Substitutions in an antibody Fv modelled against an ESAT-6-like protein

The target is an ESAT-6-like protein from Chloroflexota.

Target sequence: MTDEIRMDYGLMEDMSKTFQMSVEQLQDTLSAMQNVANELEDGALLGRGGDAFTEAIRNKLSPAISRLIEKFQELAEDVNKAMEDMRSADTSTERMY

Starting Fv, numbered sequentially along each chain: VH: EVQLQQSGAELVKPGASVKLSCTASGFSITFYYMHWVKQRPEQGLEWIGRIYPFKGDIKYDPKFQGKATITADTSSNSAYLQLSSLTSEDTAVYYCSRTPLYSAPNYWGQGTLVTVSA VL: DIQMTQSPSSLSASLGGKVTITCKASQDVSIYLAWYQHKPGKGPRLLIHYIDILQPGIPSRFSGSGSGRDYSFSISNLEPEDIATYYCLQSYSGFTFGGGTKLEIK

Here is the predicted structure of the unmutated complex.
Amino acid sequence: MTDEIRMDYGLMEDMSKTFQMSVEQLQDTLSAMQNVANELEDGALLGRGGDAFTEAIRNKLSPAISRLIEKFQELAEDVNKAMEDMRSADTSTERMY
Amino acid sequence: EVQLQQSGAELVKPGASVKLSCTASGFSITFYYMHWVKQRPEQGLEWIGRIYPFKGDIKYDPKFQGKATITADTSSNSAYLQLSSLTSEDTAVYYCSRTPLYSAPNYWGQGTLVTVSA
Amino acid sequence: DIQMTQSPSSLSASLGGKVTITCKASQDVSIYLAWYQHKPGKGPRLLIHYIDILQPGIPSRFSGSGSGRDYSFSISNLEPEDIATYYCLQSYSGFTFGGGTKLEIK
């Protein structure tokens, strides 16, 4: 009857928090990687090897992590929307029946 | 070790403009939202807006559209708030803060007092 | 715009006691609810984010709860250092602070 609507709100809330905390950790990783790239460009590792490494950080790895952040944020938003819809539907269903 | 250092107090005349700065140390502002918040004397906290320096994405509370201009300079690791056409309503302490994306501000500057007086 | 209604606007309580502050949002803000402590001359201090997650270094006598639109914040075993103004913040869409609660200890 309405059993498919009875999801565990506590579990969904925990999922959303987990995705958000994962986003925060990935952002800290991006910031740390930018600091490393800045230090290498400031002379910590000069030459062709250092240039290739900083290019890989800035042009390959950082964009890839940024895309992963966006995906986790989308997942968190999907869970949040599902919780919001379930709260609204539960209220409406009780009043209609 | 994460710190946000704000510029010093400002005494300005009505109709003028002022630009406040917020310089970060211990992290790069590039991948964080940098926010500005206003607190008038004996009043609560009021969000002005934020910038995401990586994309240049800026959002303002509608009440501050046309009043506030938020910018960032990643080379100096600094965010800025410019207030235009100052009036007595703009007399307040202004805070900058750092937020992980889609989260609450977890570090704040010390505040900058702006006093608008004839 | 999301409105945040914070209650009460002021509180007076005894040392060692417990207080509870509430915030009601005008719409569902999901997990995006935080609590701040603010003392004169300093920037606000984040105590709790995501409804009930304590920031590192925040004593466990601070707690949060709630869901959807209705949120609560409690301080138990009150200490003199807890004299401050407390704010909720929704960060679901833009930022909206609650009106604040001034806590005094008698």

All structures and binding effects described here, however plausible, are computed predictions rather than measurements.

Predicted binding is preserved when Y is changed to R at light-chain position 32, in CDR-L1. The tyrosine lies against target Q20 and hydrogen bonds to it and to N80. Arginine keeps the Q20 bond and forms a salt bridge with target E77, while light-chain Y92 gains a hydrogen bond to target E84. Gains and losses appear to cancel, and the starting design remains the current lead.

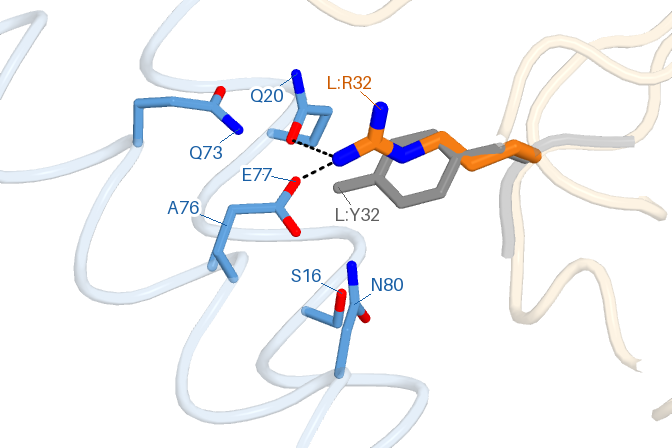
Light-chain Y to R at position 32 near target Q20, E77 and N80, with the old side chain gray, the new one orange and target residues blue. Dashes in these pictures mark polar contacts in a single prediction; the text goes by what most predictions agree on, which may be fewer bonds.

A mutant combining L to G at heavy-chain position 101 with D to K at light-chain position 28 is predicted to bind less tightly than the current lead. L101, in CDR-H3, rests on target Q27 and bonds to it through the backbone, and light-chain D28 pairs with target R87. Glycine removes a side chain and lysine reverses a charge, but the mutant cannot be placed reliably, and the two effects cannot be separated. Neither substitution is kept.

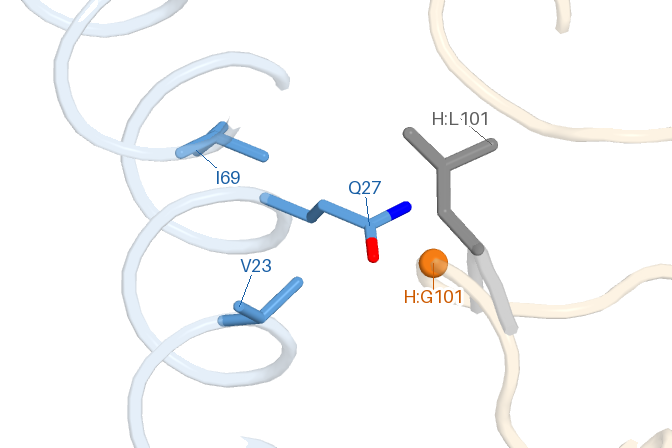
Heavy-chain L to G at position 101, laid onto the earlier pose near target V23, Q27 and I69.

Together, S to N at light-chain position 30 and Y to K at light-chain position 92 are expected to strengthen binding greatly. S30 touches and hydrogen bonds to target N80; the longer asparagine stays against N80, bonds to its backbone and also reaches E84. In CDR-L3, Y92 only grazes target E84, whereas lysine forms a salt bridge with it. Both new side chains thus offer donors to the same carboxylate, although this comparison cannot divide the credit. The mutant becomes the current lead.

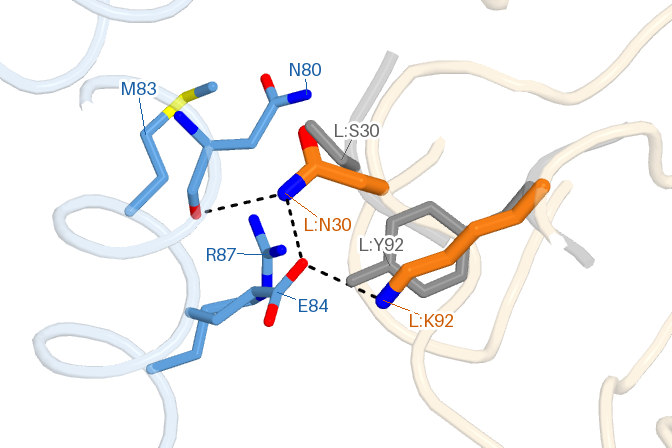
Light-chain S to N at position 30 and Y to K at position 92, beside target N80, M83, E84 and R87.

Consider K to H at heavy-chain position 55, in CDR-H2. Relative to the current lead, predicted affinity is lowered. Lysine forms a salt bridge with target E70, while histidine, shorter and mostly uncharged at neutral pH, makes no lasting contact. The lost charge pair probably explains the decline, and K55 stays.

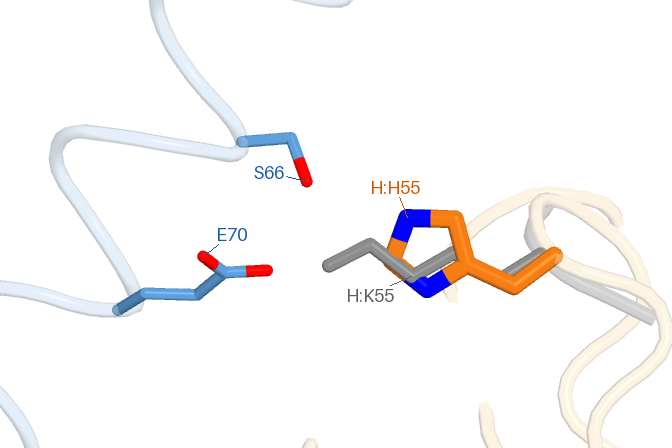
Heavy-chain K to H at position 55, near target S66 and E70.

Set against the current lead, the mutant with Y to Q at light-chain position 32 is far inferior in modelled binding. Glutamine only brushes target Q20, and the hydrogen bonds to Q20 and N80 disappear. New contacts from light-chain N30 to target M83 and light-chain I31 to target E13 do not compensate. Since arginine was tolerated, the position may need reach more than an aromatic ring. The tyrosine is retained.

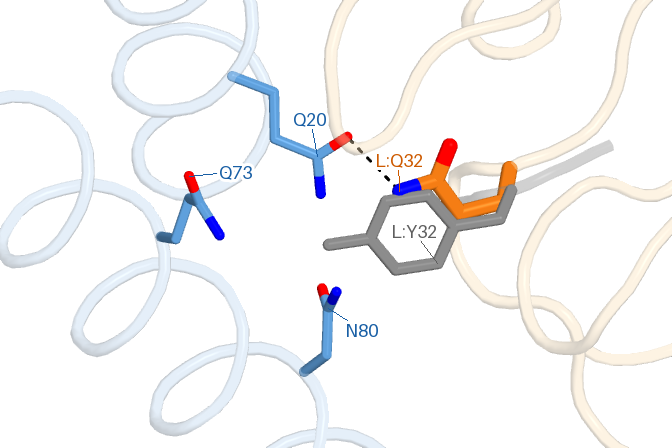
Light-chain Y to Q at position 32, near target Q20, Q73 and N80.

Predicted binding is severely impaired by Y to F at heavy-chain position 102, in CDR-H3. The tyrosine leans on target Q73, and the mutant has no dependable binding geometry. Only a hydroxyl is removed, and it has no identified hydrogen bond to the target, so the contacts do not explain so large a loss. The substitution is discarded.

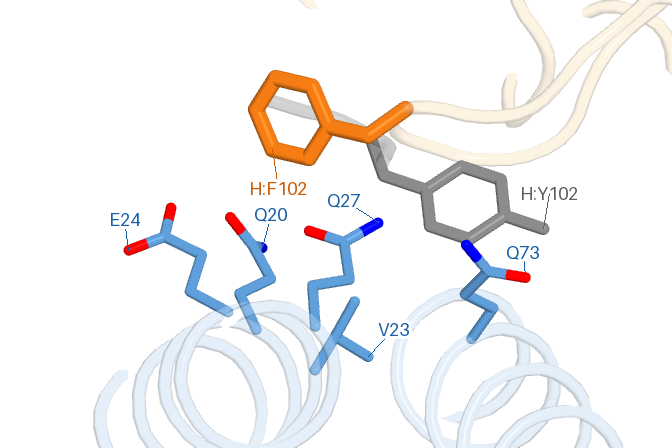
Heavy-chain Y to F at position 102, with target Q20, V23, E24, Q27 and Q73.

The mutant reverting N to S at light-chain position 30 is computed to bind less tightly than the current lead. Serine still touches and hydrogen bonds to target N80, but the bonds to the N80 backbone and to E84 are gone. Because light-chain K92 is unchanged, this isolates a contribution from the asparagine, presumably its ability to span both target residues. N30 is kept.

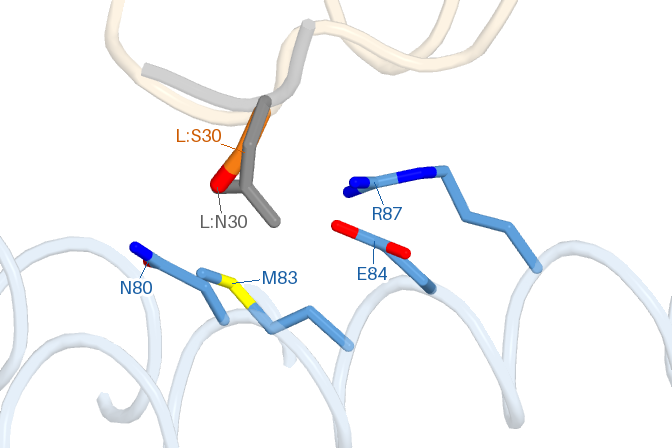
Light-chain N to S at position 30, beside target N80, M83, E84 and R87.

Changing D to G at light-chain position 28 is expected to weaken binding greatly. The aspartate forms a salt bridge with target R87 and sits against the like-charged E84. Glycine removes that repulsion but holds no contact of its own, and light-chain N30 loses its bond to the target N80 backbone. Added contacts from light-chain N30 to target E84 and light-chain Y32 to target E77 fall short. The salt bridge seems worth the nearby repulsion, though glycine may also loosen the loop. The aspartate stays.

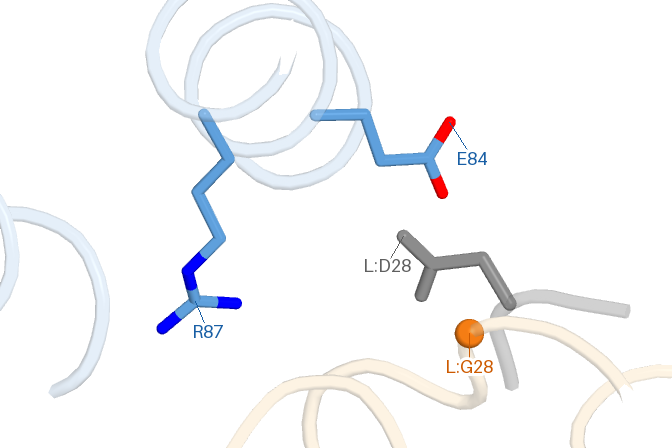
Light-chain D to G at position 28, near target E84 and R87.

Consider next L to T at heavy-chain position 101 together with Y to T at light-chain position 32. Predicted affinity falls sharply, and no trustworthy complex emerges. The original residues engage target Q27 and target Q20 and N80, respectively. Threonine is short and branches close to the backbone, so it could fail at either site. Neither substitution is carried forward.

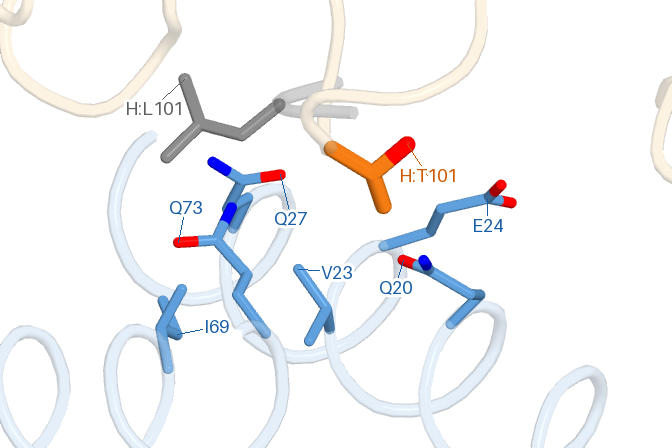
Heavy-chain L to T at position 101, with target residues including Q20, V23 and Q27.

Compared with the current lead, the mutant with Y to R at heavy-chain position 32, in CDR-H1, is far inferior in predicted binding. This tyrosine hydrogen bonds to target D28 and lies against S31. Arginine might seem a natural partner for an aspartate, yet the mutant's placement is uncertain. The fit of the ring may matter more here than charge complementarity, and the tyrosine remains.

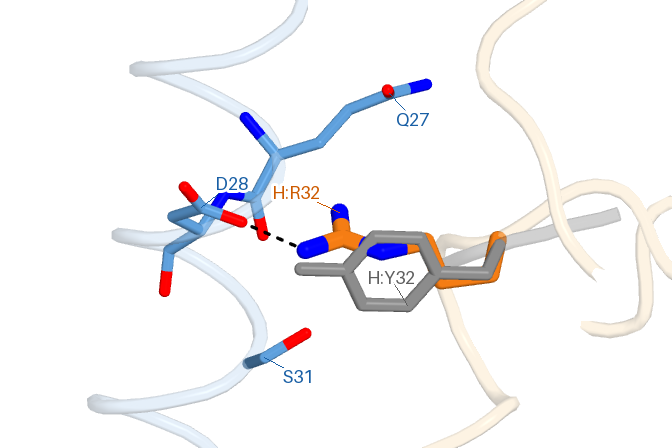
Heavy-chain Y to R at position 32, near target Q27, D28 and S31.

Modelled binding is essentially preserved under Y to W at light-chain position 50, in CDR-L2. Both rings cover target K17, Q20, M21 and E24, and both residues keep a backbone hydrogen bond to K17. Tryptophan loses the hydrogen bond to E24, which suggests that the bond is dispensable or that the larger ring offsets it. With no clear gain, the current lead is unchanged.

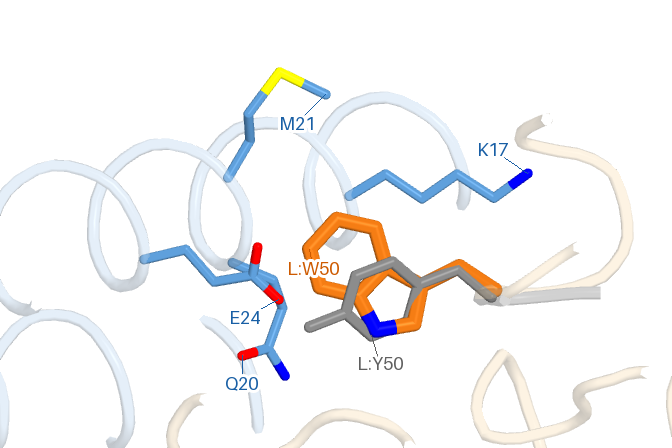
Light-chain Y to W at position 50, against target K17, Q20, M21 and E24.

The mutant with K to Y at heavy-chain position 55 is predicted to bind far less tightly than the current lead, and its position on the target is unresolved. Like histidine, tyrosine cannot reproduce the lysine's salt bridge to target E70, and its bulk may add a further cost. Both results point to a need for a flexible, positively charged side chain. K55 is again retained.

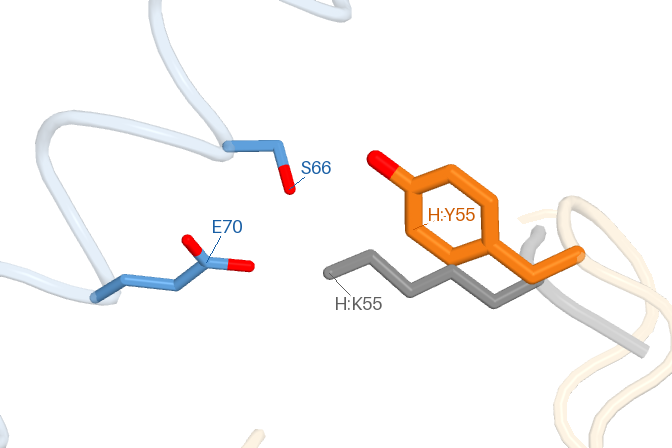
Heavy-chain K to Y at position 55, laid onto the earlier pose near target S66 and E70.

Combining Y to S at heavy-chain position 32 with Y to W at heavy-chain position 102 is expected to weaken binding severely. Serine removes the ring that meets target S31 and carries a hydroxyl to D28, while tryptophan enlarges the ring beside target Q73. Without a credible model of the complex, the loss cannot be assigned to either, and both tyrosines stay.

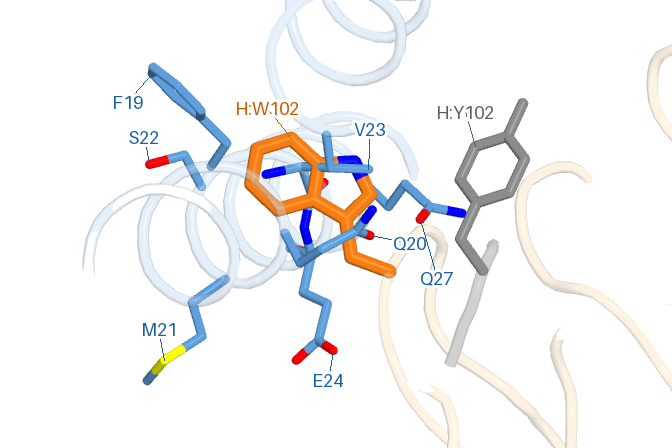
Heavy-chain Y to W at position 102, laid onto the earlier pose near target residues including Q20, V23 and Q27.

With F to L at heavy-chain position 31 and S to I at heavy-chain position 103, predicted affinity is greatly lowered. F31 rests on target L30 and Q34 and makes a backbone hydrogen bond to Q27, while S103 hydrogen bonds to target E24. Leucine offers less flat surface, and isoleucine has no hydroxyl for the carboxylate. Either could be responsible, as the mutant yields no reliable arrangement to inspect. Both are set aside.

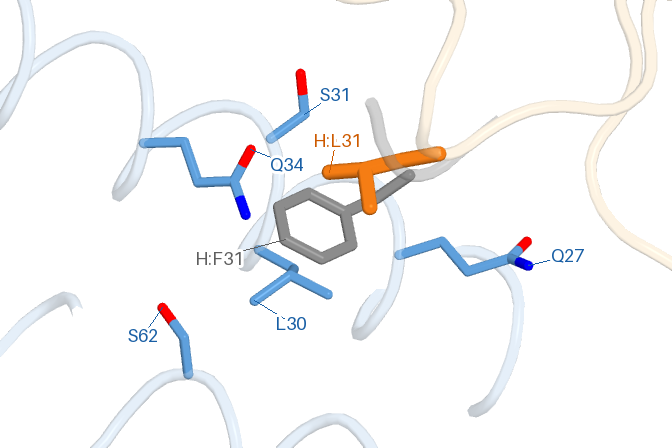
Heavy-chain F to L at position 31, near target Q27, L30, S31 and Q34.

Against the current lead, the mutant with P to H at heavy-chain position 100, in CDR-H3, is superior in computed binding. Proline touches only target E24. Histidine extends across E24, Q27 and D28 and hydrogen bonds to D28, although heavy-chain S28 loses contact with target Q34. A polar ring that can donate a hydrogen bond plausibly suits this acidic stretch of helix. The mutant becomes the current lead.

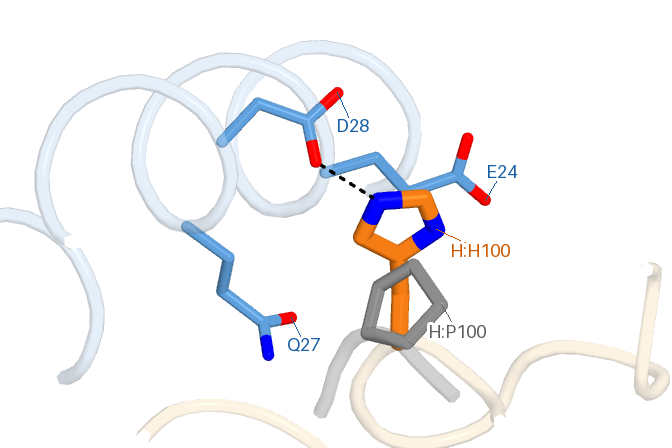
Heavy-chain P to H at position 100, beside target E24, Q27 and D28.

Predicted binding is improved by T to S at heavy-chain position 99. Neither residue makes sustained contact with the target, but heavy-chain S28 regains its contact with target Q34. Removing a methyl group at the base of CDR-H3 may let the loops settle differently, though the contacts cannot establish this. The substitution is carried into the current lead.

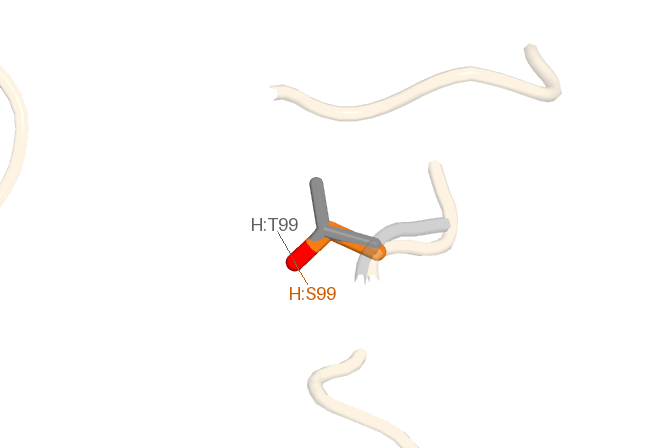
Heavy-chain T to S at position 99, with no target residue close enough to be drawn.

A mutant pairing Y to F at heavy-chain position 102 with Y to W at light-chain position 32 is predicted to bind less tightly than the current lead. Here phenylalanine keeps the contact with target Q73. Tryptophan retains the hydrogen bond to target Q20 and lies against A76 and N80, but no longer bonds to N80, while light-chain I31 picks up a contact with Q20. The phenylalanine was unfavorable alone in an earlier background, so the tryptophan need not be the cause. Neither is adopted.

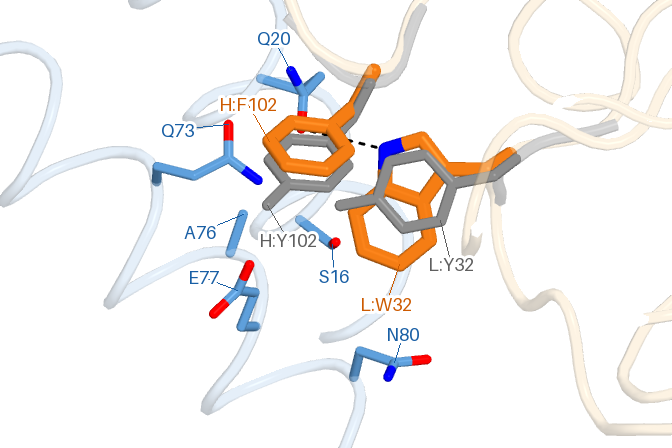
Light-chain Y to W at position 32 and heavy-chain Y to F at position 102, with target residues including Q20, Q73, A76 and N80.

Changing N to E at light-chain position 30 is expected to weaken binding. Glutamate still touches and hydrogen bonds to target N80, but like serine it loses the bonds to the N80 backbone and E84. A carboxylate cannot donate to either and may also repel E84. The asparagine is retained.

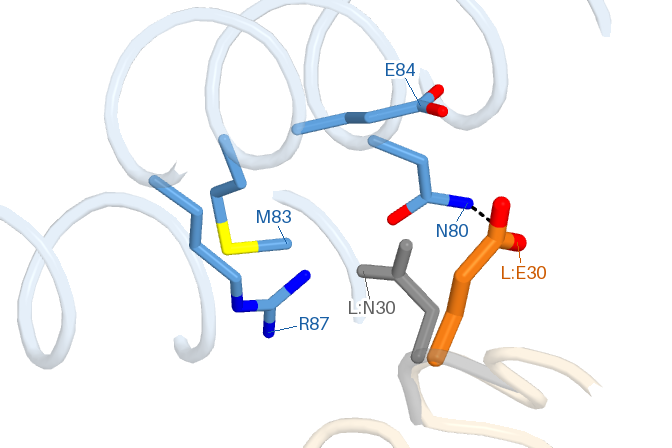
Light-chain N to E at position 30, beside target N80, M83, E84 and R87.

The best design overall carries S to N at light-chain position 30, Y to K at light-chain position 92, P to H at heavy-chain position 100 and T to S at heavy-chain position 99. Its interface is modelled with confidence, and it is predicted to bind far better than the starting Fv.

Final sequence: VH: EVQLQQSGAELVKPGASVKLSCTASGFSITFYYMHWVKQRPEQGLEWIGRIYPFKGDIKYDPKFQGKATITADTSSNSAYLQLSSLTSEDTAVYYCSRSHLYSAPNYWGQGTLVTVSA VL: DIQMTQSPSSLSASLGGKVTITCKASQDVNIYLAWYQHKPGKGPRLLIHYIDILQPGIPSRFSGSGSGRDYSFSISNLEPEDIATYYCLQSKSGFTFGGGTKLEIK

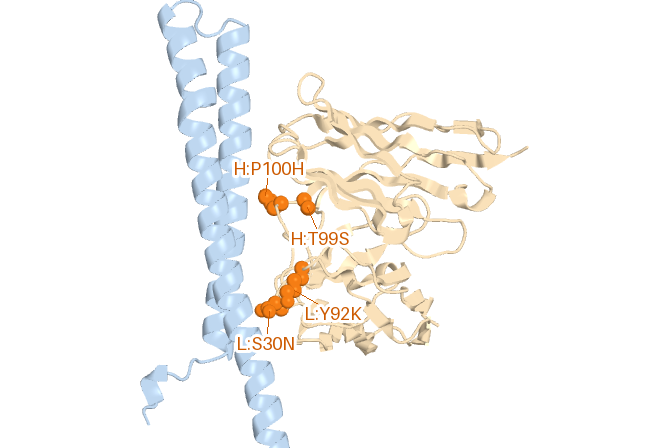
The whole final complex, with the target pale blue, the binder pale orange and side chains that differ from the start as orange spheres.

On this helical, largely polar surface, the predictions favor matched charges and well-placed hydrogen bond donors. Around target N80, E84 and R87, they favor asparagine at light-chain position 30 and aspartate at 28, accompanied by lysine at 92, whose separate contribution is untested. Target Q20 is best served by a long donor at light-chain position 32, either tyrosine or arginine, and the patch from K17 to E24 accepts tyrosine or tryptophan at light-chain position 50. Light-chain D52 pairs with target K17 but was never varied.

In the heavy chain, the predictions favor lysine at position 55 for target E70, histidine at 100 and tyrosine at 32 for target D28, tyrosine at 102 beside target Q73, and serine just outside the interface at 99. Heavy-chain F31, L101 and S103 also contact the target, but were changed only in pairs. The predictions argue against giving up the salt bridges to target E70 and R87, placing an acid at light-chain position 30, shortening light-chain Y32, or assuming that a conservative exchange or an opposite charge can stand in for either of these heavy-chain tyrosines.